A phenylalanine sits on a helix of the target, a DUF3892 domain-containing protein, beside isoleucines from the neighboring strands. Glutamates and a glycine-containing loop border this greasy patch, which a nanobody approaches with its CDR2. All structures and binding effects here are computed, not measured.

Target sequence: MEVENMTNRNGNKVPNQFIIIDDDENILFQSYNTIIAKIDGKNGKIFLDANYWDYSKTTGKYRNIFLNESKKETEKKIKSGEYELVDLN

Starting nanobody: QVQLVESGGGLVQPGGSLRLSCAASGFTFDIYRVGWYRQAPGKQRELVARFLPRRFVRYADSVKGRFTISGDNAKNTVYLQMNSLKPEDTAVYYCNAAEPSPKSPSDLEDYWGQGTQVTVSS

Predicted starting complex, target first:
């Protein structure tokens, strides 16, 4: 398992926002103590935490950086089923 | 005929740099299924760098911050930039590509190149 602070758009490390590569090579975004998103390491499928994916302005900001897209794009992908809402916590 | 060809190896002094290339012939391959591995004499082959989905990369701890994997879709080529080389990096470096099996297309088969020697010595 590897853990690293997220880098903001200016290239600086950001406290309490983490990128995790787990032992199965999944990639997780963790904001403070909450897992927000998971990318399956084998097929690239994206899961978002059903309760917390858009919990706060801060979570949304760093989720957008992690996914490299806007909230509107994310909402469209949830609606279409490209992103799946699950309990990640 | 499916072939992976590594190039760019050689003899270099500690602290030096090399850039390895992995090119495929005989098939179109997904550069994001490509990884770099290495094997030193008397040791098992180990992962050096491999692409993960969505532009993430996994590096071996021993090369983090010094090596960078990258790819060029237009050239169907994957690179390994190796900086701040150490004697411990001496090994044969292999590229690996995972491709759908002709026998069972839902399964992936590993294809390996012949390897390129990297020697880091004063």
């Amino acid at each position: 398992m590897e853990v690293e602070n997220m880098t903001n758009r200016n290239g600086n490390k950001v406290p309490n926002q983490f990128i995790i590569i787990d032992d199965d090579e999944n990639i997780l975004f963790q904001s403070y103590n909450t897992i927000i998103a998971k990318i399956d390491g084998k097929n690239g499928k994206i899961f978002l935490d059903a309760n917390y994916w858009d919990y706060s302005k801060t979570t949304g900001k760093y989720r957008n950086i992690f996914l490299n897209e806007s909230k509107k794009e994310t909402e469209k992908k949830i609606k279409s089923g490209e992103y799946e809402l699950v309990d990640l916590n | 005929q499916v072939q992976l060809v590594e190039s760019g190896g050689g003899l270099v002094q500690p602290g030096g740099s090399l850039r390895l290339s992995c090119a495929a012939s005989g098939f179109t391959f997904d550069i994001y299924r490509v990884g770099w591995y290495r094997q030193a004499p008397g040791k098992q082959r180990e992962l050096v760098a491999r692409f993960l989905p969505r532009r993430f990369v996994r590096y071996a701890d021993s090369v983090k911050g010094r090596f960078t994997i990258s790819g060029d879709n237009a050239k169907n080529t994957v690179y390994l930039q190796m900086n701040s080389l150490k004697p411990e990096d001496t090994a044969v470096y292999y590229c690996n590509a995972a491709e759908p099996s002709p026998k069972s297309p839902s399964d992936l088969e590993d294809y390996w190149g012949q390897g390129t020697q990297v020697t880091v010595s004063s």

Numbering runs sequentially along each chain, without an antibody scheme. The binder's Leu52 rests on the target's Ile21, Glu25 and Ile27, and its Phe56 on Ile27, Ile39 and that phenylalanine, Phe66. Substitutions always refer to the binder, and each trial is compared with the working design, the best so far.

## Trial 1: L52I and F56I

Does predicted binding get better or worse with L52I and F56I? Much worse. Both side chains stay hydrophobic, but no reliable pose emerges. Isoleucine branches close to the backbone and is smaller than phenylalanine, so shape may matter on this patch as well as greasiness.

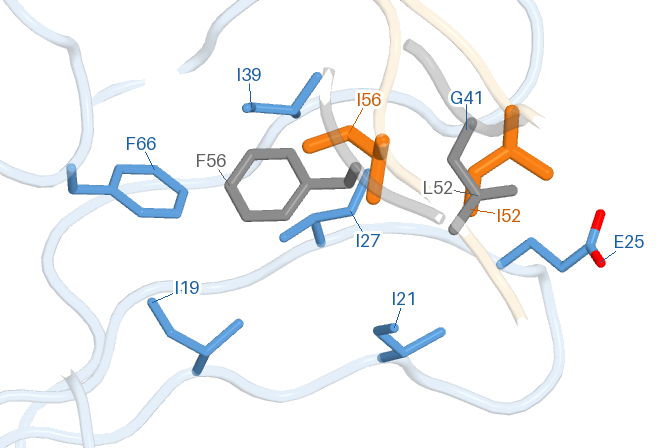
L52I and F56I on the earlier pose, with old side chains gray, new ones orange and target residues, including Ile27 and Phe66, blue. Here and below, any dashes link polar atoms that lie close in one sampled model; some don't hold up in repeat predictions, and the text doesn't count them.

## Trial 2: L52F and V57Y

Are L52F and V57Y a predicted upgrade? No, a large downgrade, with no dependable placement. Leu52 is already nestled against the target, while Val57 only grazes its Ile21. Either new ring could crowd the interface.

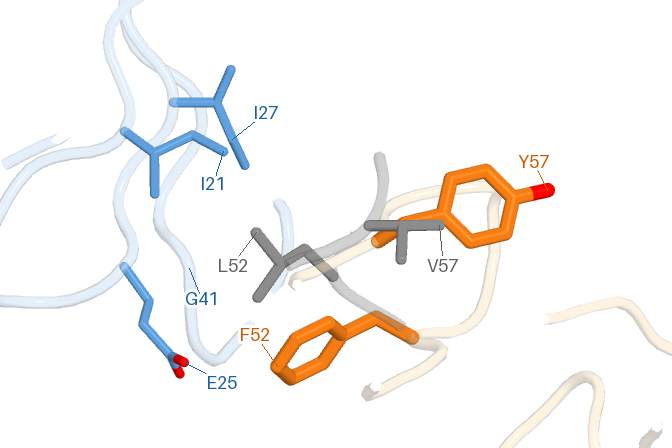
L52F and V57Y on the earlier pose, near target Ile21, Glu25 and Ile27.

## Trial 3: L52M, P53S, R55Y and F56Y

Is the L52M, P53S, R55Y and F56Y variant expected to hold on more tightly? Seemingly not; its grip loosens sharply and its pose is uncertain. Binder Pro53 lies against the target's Gly41 and Gly44, and serine may relax that turn, but the causes cannot be separated.

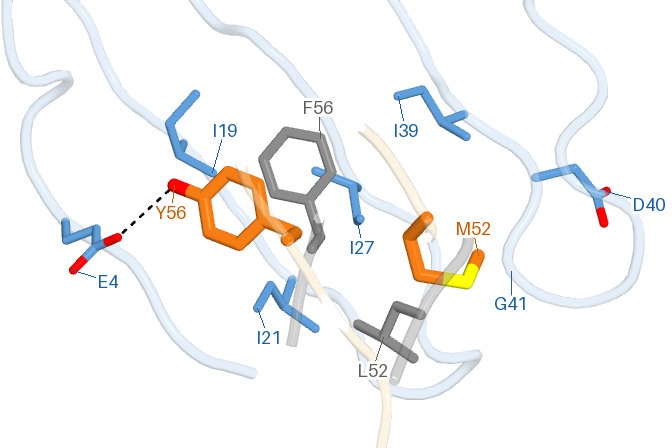
F56Y and L52M near target Ile19, Ile21, Ile27 and Ile39.

## Trial 4: L52N, F56V, R58K and Y59R

How does predicted affinity respond to L52N, F56V, R58K and Y59R? It falls steeply, and no trustworthy pose remains. Polar asparagine and small valine plausibly cover the isoleucines poorly. Lysine keeps the charge of binder Arg58 but may not reproduce its salt bridges to the target's Glu2 and Glu25.

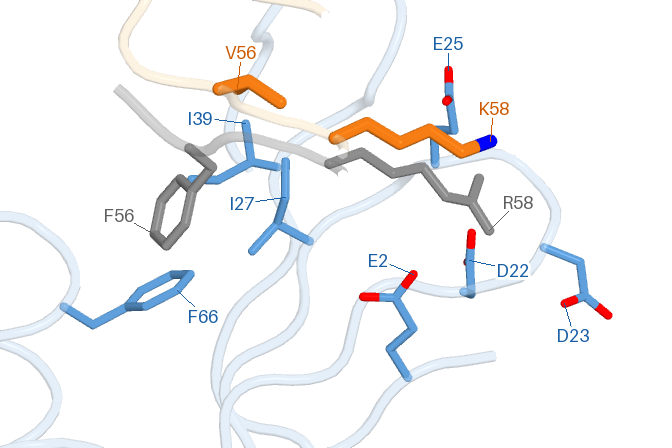
F56V and R58K on the earlier pose, near target Glu2, Glu25 and Phe66.

## Trial 5: L52W, R55Y, F56L and Y59P

Do L52W, R55Y, F56L and Y59P leave modelled binding intact? No, they impair it badly, leaving the pose unresolved. Tryptophan may be too bulky for the place leucine fills, and proline could disturb the binder's strand.

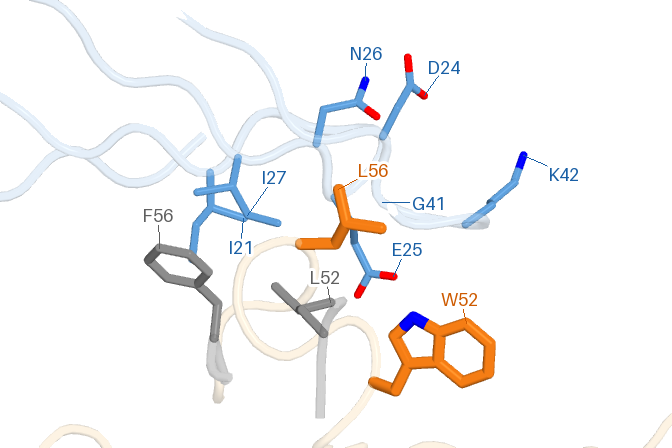
L52W and F56L on the earlier pose, near target Ile21, Glu25 and Ile27.

## Trial 6: P53S, R55D, F56Q and Y59V

Is the P53S, R55D, F56Q and Y59V variant a predicted improvement? No, a long step backward, without a credible pose. Leu52 survives this time, so keeping it is not enough. Polar glutamine in place of the ring on the target's Phe66 is one likely contributor.

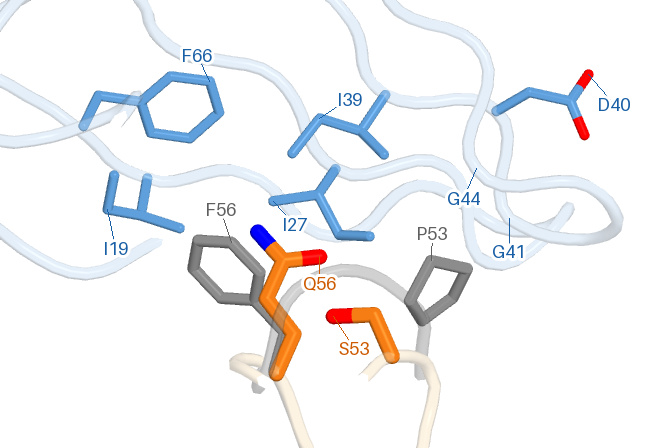
P53S and F56Q on the earlier pose, near target Gly41, Gly44 and Phe66.

## Trial 7: P53F

Should binding get better or worse with P53F alone? Worse, the prediction says. A large ring replaces the compact proline against the target's glycines, but the pose is too uncertain to show why it fares poorly.

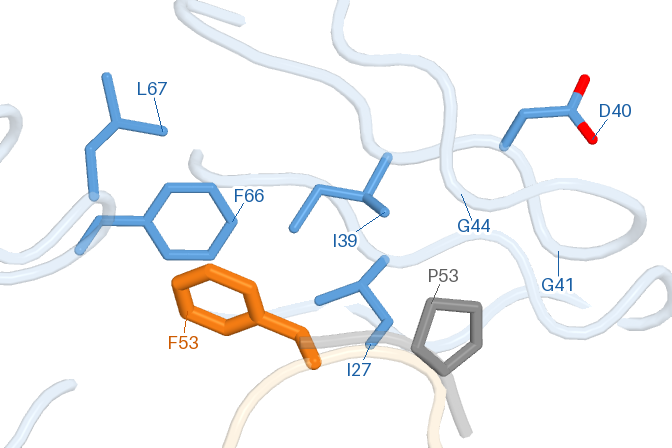
P53F near target Ile39, Gly41 and Gly44.

## Trial 8: F56Y

Is F56Y a predicted upgrade? No, a downgrade, with no firm pose. Tyrosine adds only a hydroxyl, which may be costly to bury among the target's Ile27, Ile39 and Phe66.

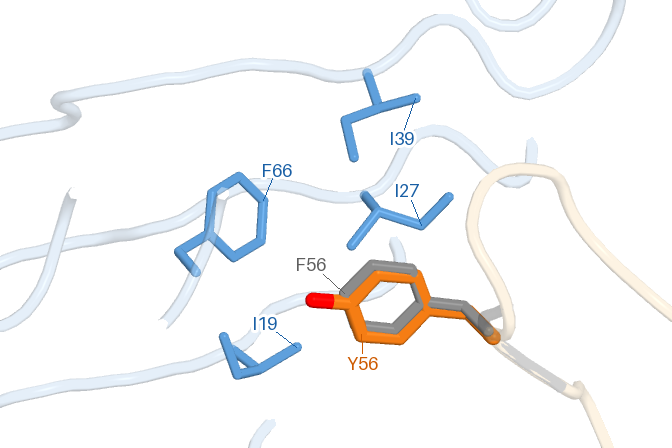
F56Y near target Ile19, Ile27, Ile39 and Phe66.

## Trial 9: R33K and P100L

Do R33K and P100L tighten the modelled grip? Seemingly yes, and both enter the working design. Position 33 in CDR1 has no stable target contact before or after, while Leu100 in CDR3 now brushes the target's Lys42. Binder Asp61 also loses its proximity to the like-charged target Glu2. These small shifts do not clearly explain the gain.

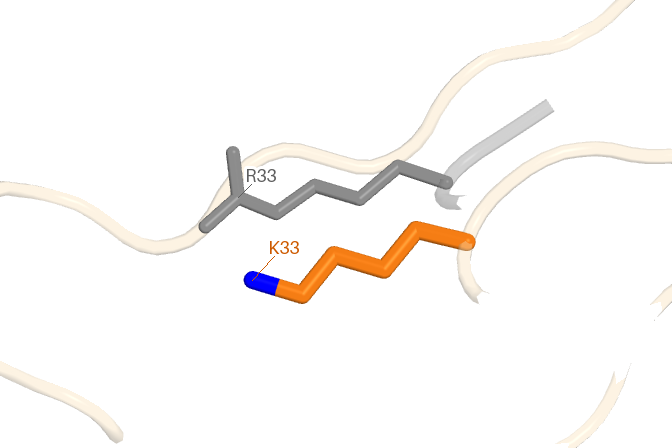
R33K, with no target residue close enough to be drawn.

## Trial 10: F56Y in a new background

What does F56Y do to predicted affinity now? It falls. The tyrosine still lies on the target's Ile27 and Phe66, but trades Ile39 for Ile19. Coming off worse in both backgrounds suggests that this nonpolar spot prefers a ring without a hydroxyl.

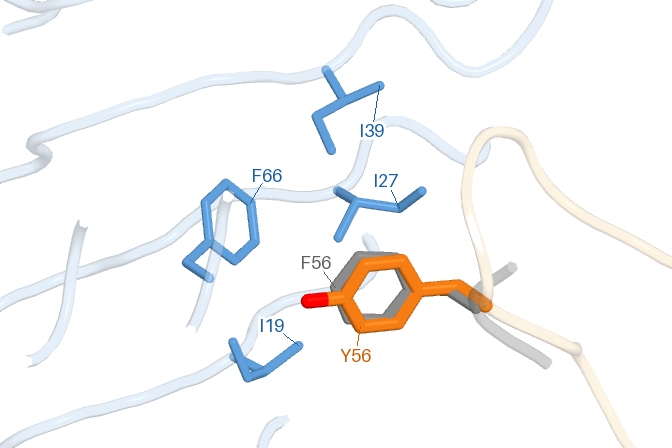
F56Y beside target Ile19, Ile27, Ile39 and Phe66.

## Trial 11: P53F and S106Y

Do P53F and S106Y leave predicted binding intact? No, they impair it severely, and the binder cannot be placed reliably. Pro53's fit against the target's glycines is given up, while Ser106 in CDR3 has no lasting contact to lose. Either ring might be responsible.

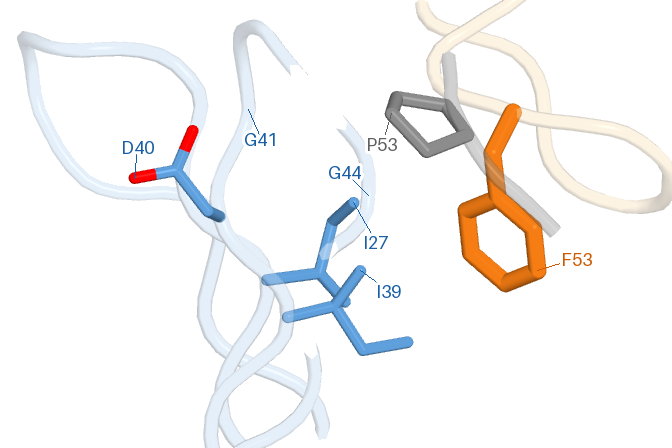
P53F on the earlier pose, near target Ile39, Gly41 and Gly44.

## Trial 12: D30P, Y32N, P53F and D107E

Are D30P, Y32N, P53F and D107E predicted to improve on the working design? Yes, and all four carry forward. Phe53 keeps proline's contacts with the target's Gly41 and Gly44 and reaches Ile27 and Ile39, while binder Arg54 gives up packing on Ile39 and Ile46.

In CDR1, Pro30 stays clear of the target and Asn32 drops tyrosine's light touch on Lys42 and Asn43. CDR3 moves in: Glu107 skims those residues, and Leu108 lies against Lys42 with a hydrogen bond between their backbones. Given its earlier setbacks, Phe53 seems to depend on its surroundings, and no single substitution earns the credit.

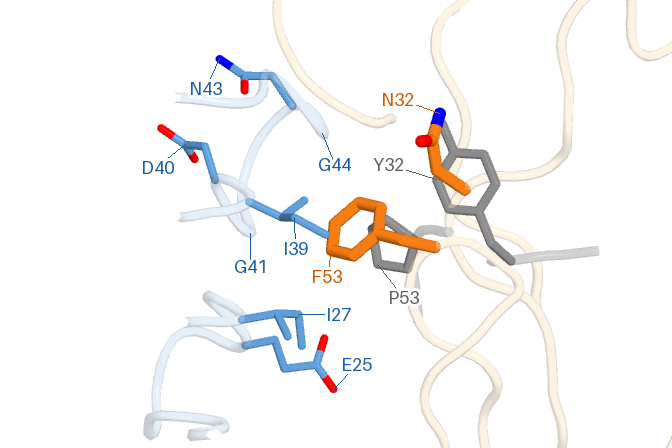
P53F and Y32N near target Ile27, Ile39, Gly41, Asn43 and Gly44.

## Trial 13: V57I and S106Y

Is binding expected to get better or worse with V57I and S106Y? Worse. Position 57 loses its faint contact with the target's Ile21, and Tyr106 merely brushes Lys42 and Asn43. Binder Phe56 shifts from Ile19 to Ile39, and Arg58 stops packing on Glu25. The added bulk seems to unsettle neighbors for little return.

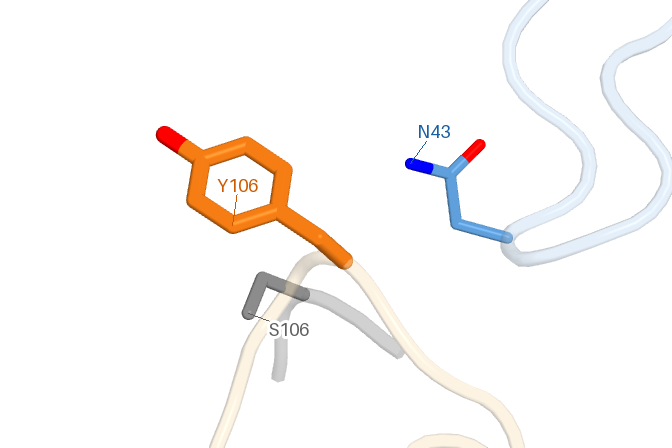
S106Y near target Asn43.

## Trial 14: R55G

Is R55G a predicted upgrade? Yes, and it joins the working design. Arg55 only skims the target's Phe66, Leu67 and Asn68, and glycine makes no steady contact. Binder Arg54 regains Ile39, while Phe53 moves from Ile27 and Ile39 toward Lys42 and Asn43, though Leu108 loses its backbone hydrogen bond. Glycine's flexibility may let the CDR2 turn settle better.

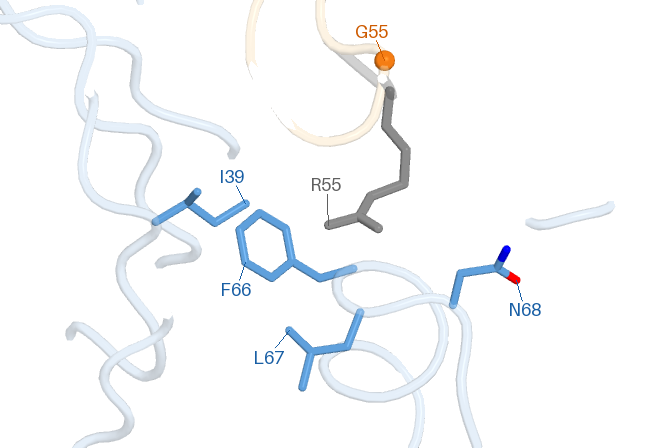
R55G near target Phe66, Leu67 and Asn68.

## Trial 15: R54I and L108K

Do R54I and L108K make the predicted hold tighter? Seemingly not; it loosens greatly. Arg54 lays its long chain on the target's Ile39 and Ile46 and hydrogen-bonds to Tyr83 and the Leu67 backbone. Isoleucine keeps only Ile39, and removing the charge near target Lys77 does not rescue the variant.

Lys108 loses leucine's contact with the target's Lys42, perhaps through repulsion. Binder Leu100 and Ser106 also let go of Lys42, and Arg58 no longer packs on Glu25. Both substitutions may contribute.

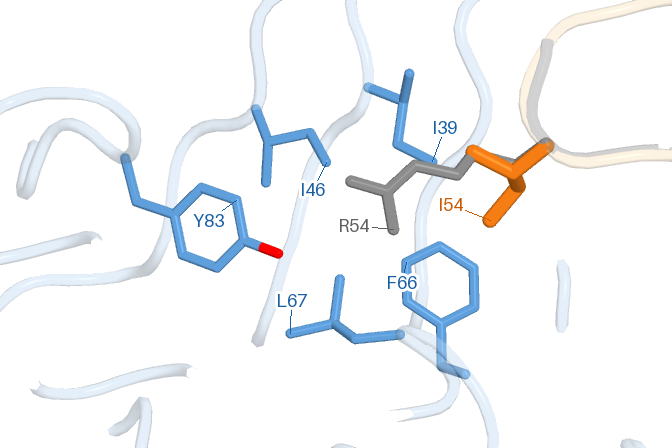
R54I near target Ile39, Ile46, Leu67 and Tyr83.

## Trial 16: L108V

How does L108V change predicted affinity? It falls. Leucine rests against the target's Lys42, whereas the shorter valine only just reaches it. Lysine's hydrocarbon stem is a packing surface, and covering it appears to take leucine's length.

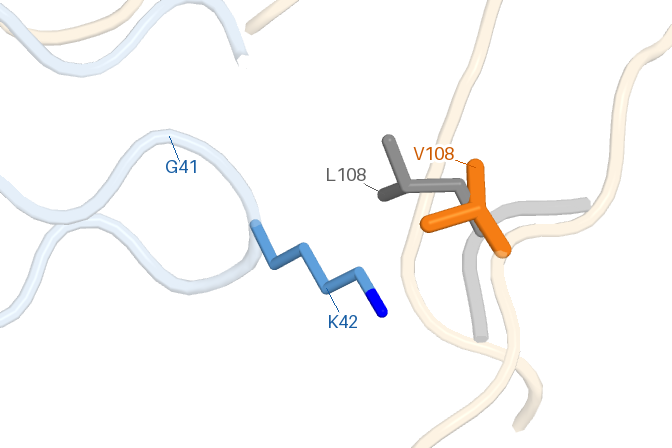
L108V near target Gly41 and Lys42.

## What this target wants

The best design comes from trial 14 and carries D30P, Y32N, R33K, P53F, R55G, P100L and D107E. It is predicted to bind far better than the start, with a confidently modelled interface.

Final nanobody: QVQLVESGGGLVQPGGSLRLSCAASGFTFPINKVGWYRQAPGKQRELVARFLFRGFVRYADSVKGRFTISGDNAKNTVYLQMNSLKPEDTAVYYCNAAELSPKSPSELEDYWGQGTQVTVSS

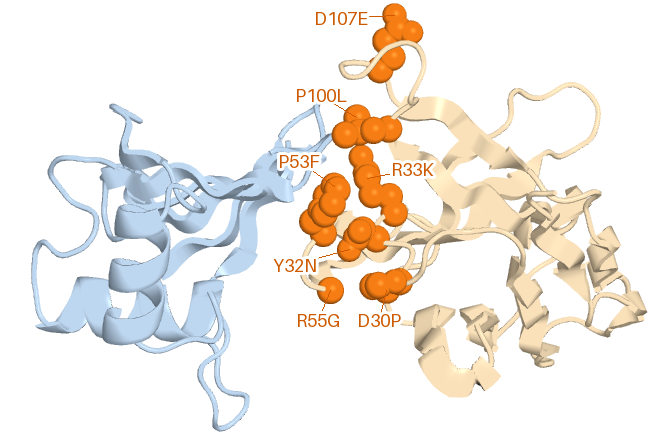
The final complex, target pale blue and binder pale orange, with side chains that differ from the start as orange spheres.

The predictions favor a hydrophobic CDR2 center: binder Leu52 on the target's Ile21 and Ile27, and Phe56 across Ile19, Ile27, Ile39 and Phe66. Binder Arg54 adds both packing and hydrogen bonds, next to a flexible Gly55. Leu52 and Arg54 are never changed alone, so their individual importance is inferred.

Positive side chains suit the target's acidic edge. In the final model, binder Lys33, Arg50 and Arg58 form salt bridges with Glu25, and Arg58 also pairs with Glu2. The target's loop from Gly41 to Gly44 takes nonpolar cover from binder Phe53, Leu100 and Leu108, with hydrogen bonds from Lys33 and Ser106.

The predictions disfavor a hydroxyl on the ring at 56, a shorter side chain at 108 and wholesale rewriting of CDR2. Variants with tyrosine at 106 or lysine at 108 also fare poorly, and phenylalanine at 53 is favored only alongside its accompanying CDR1 and CDR3 substitutions.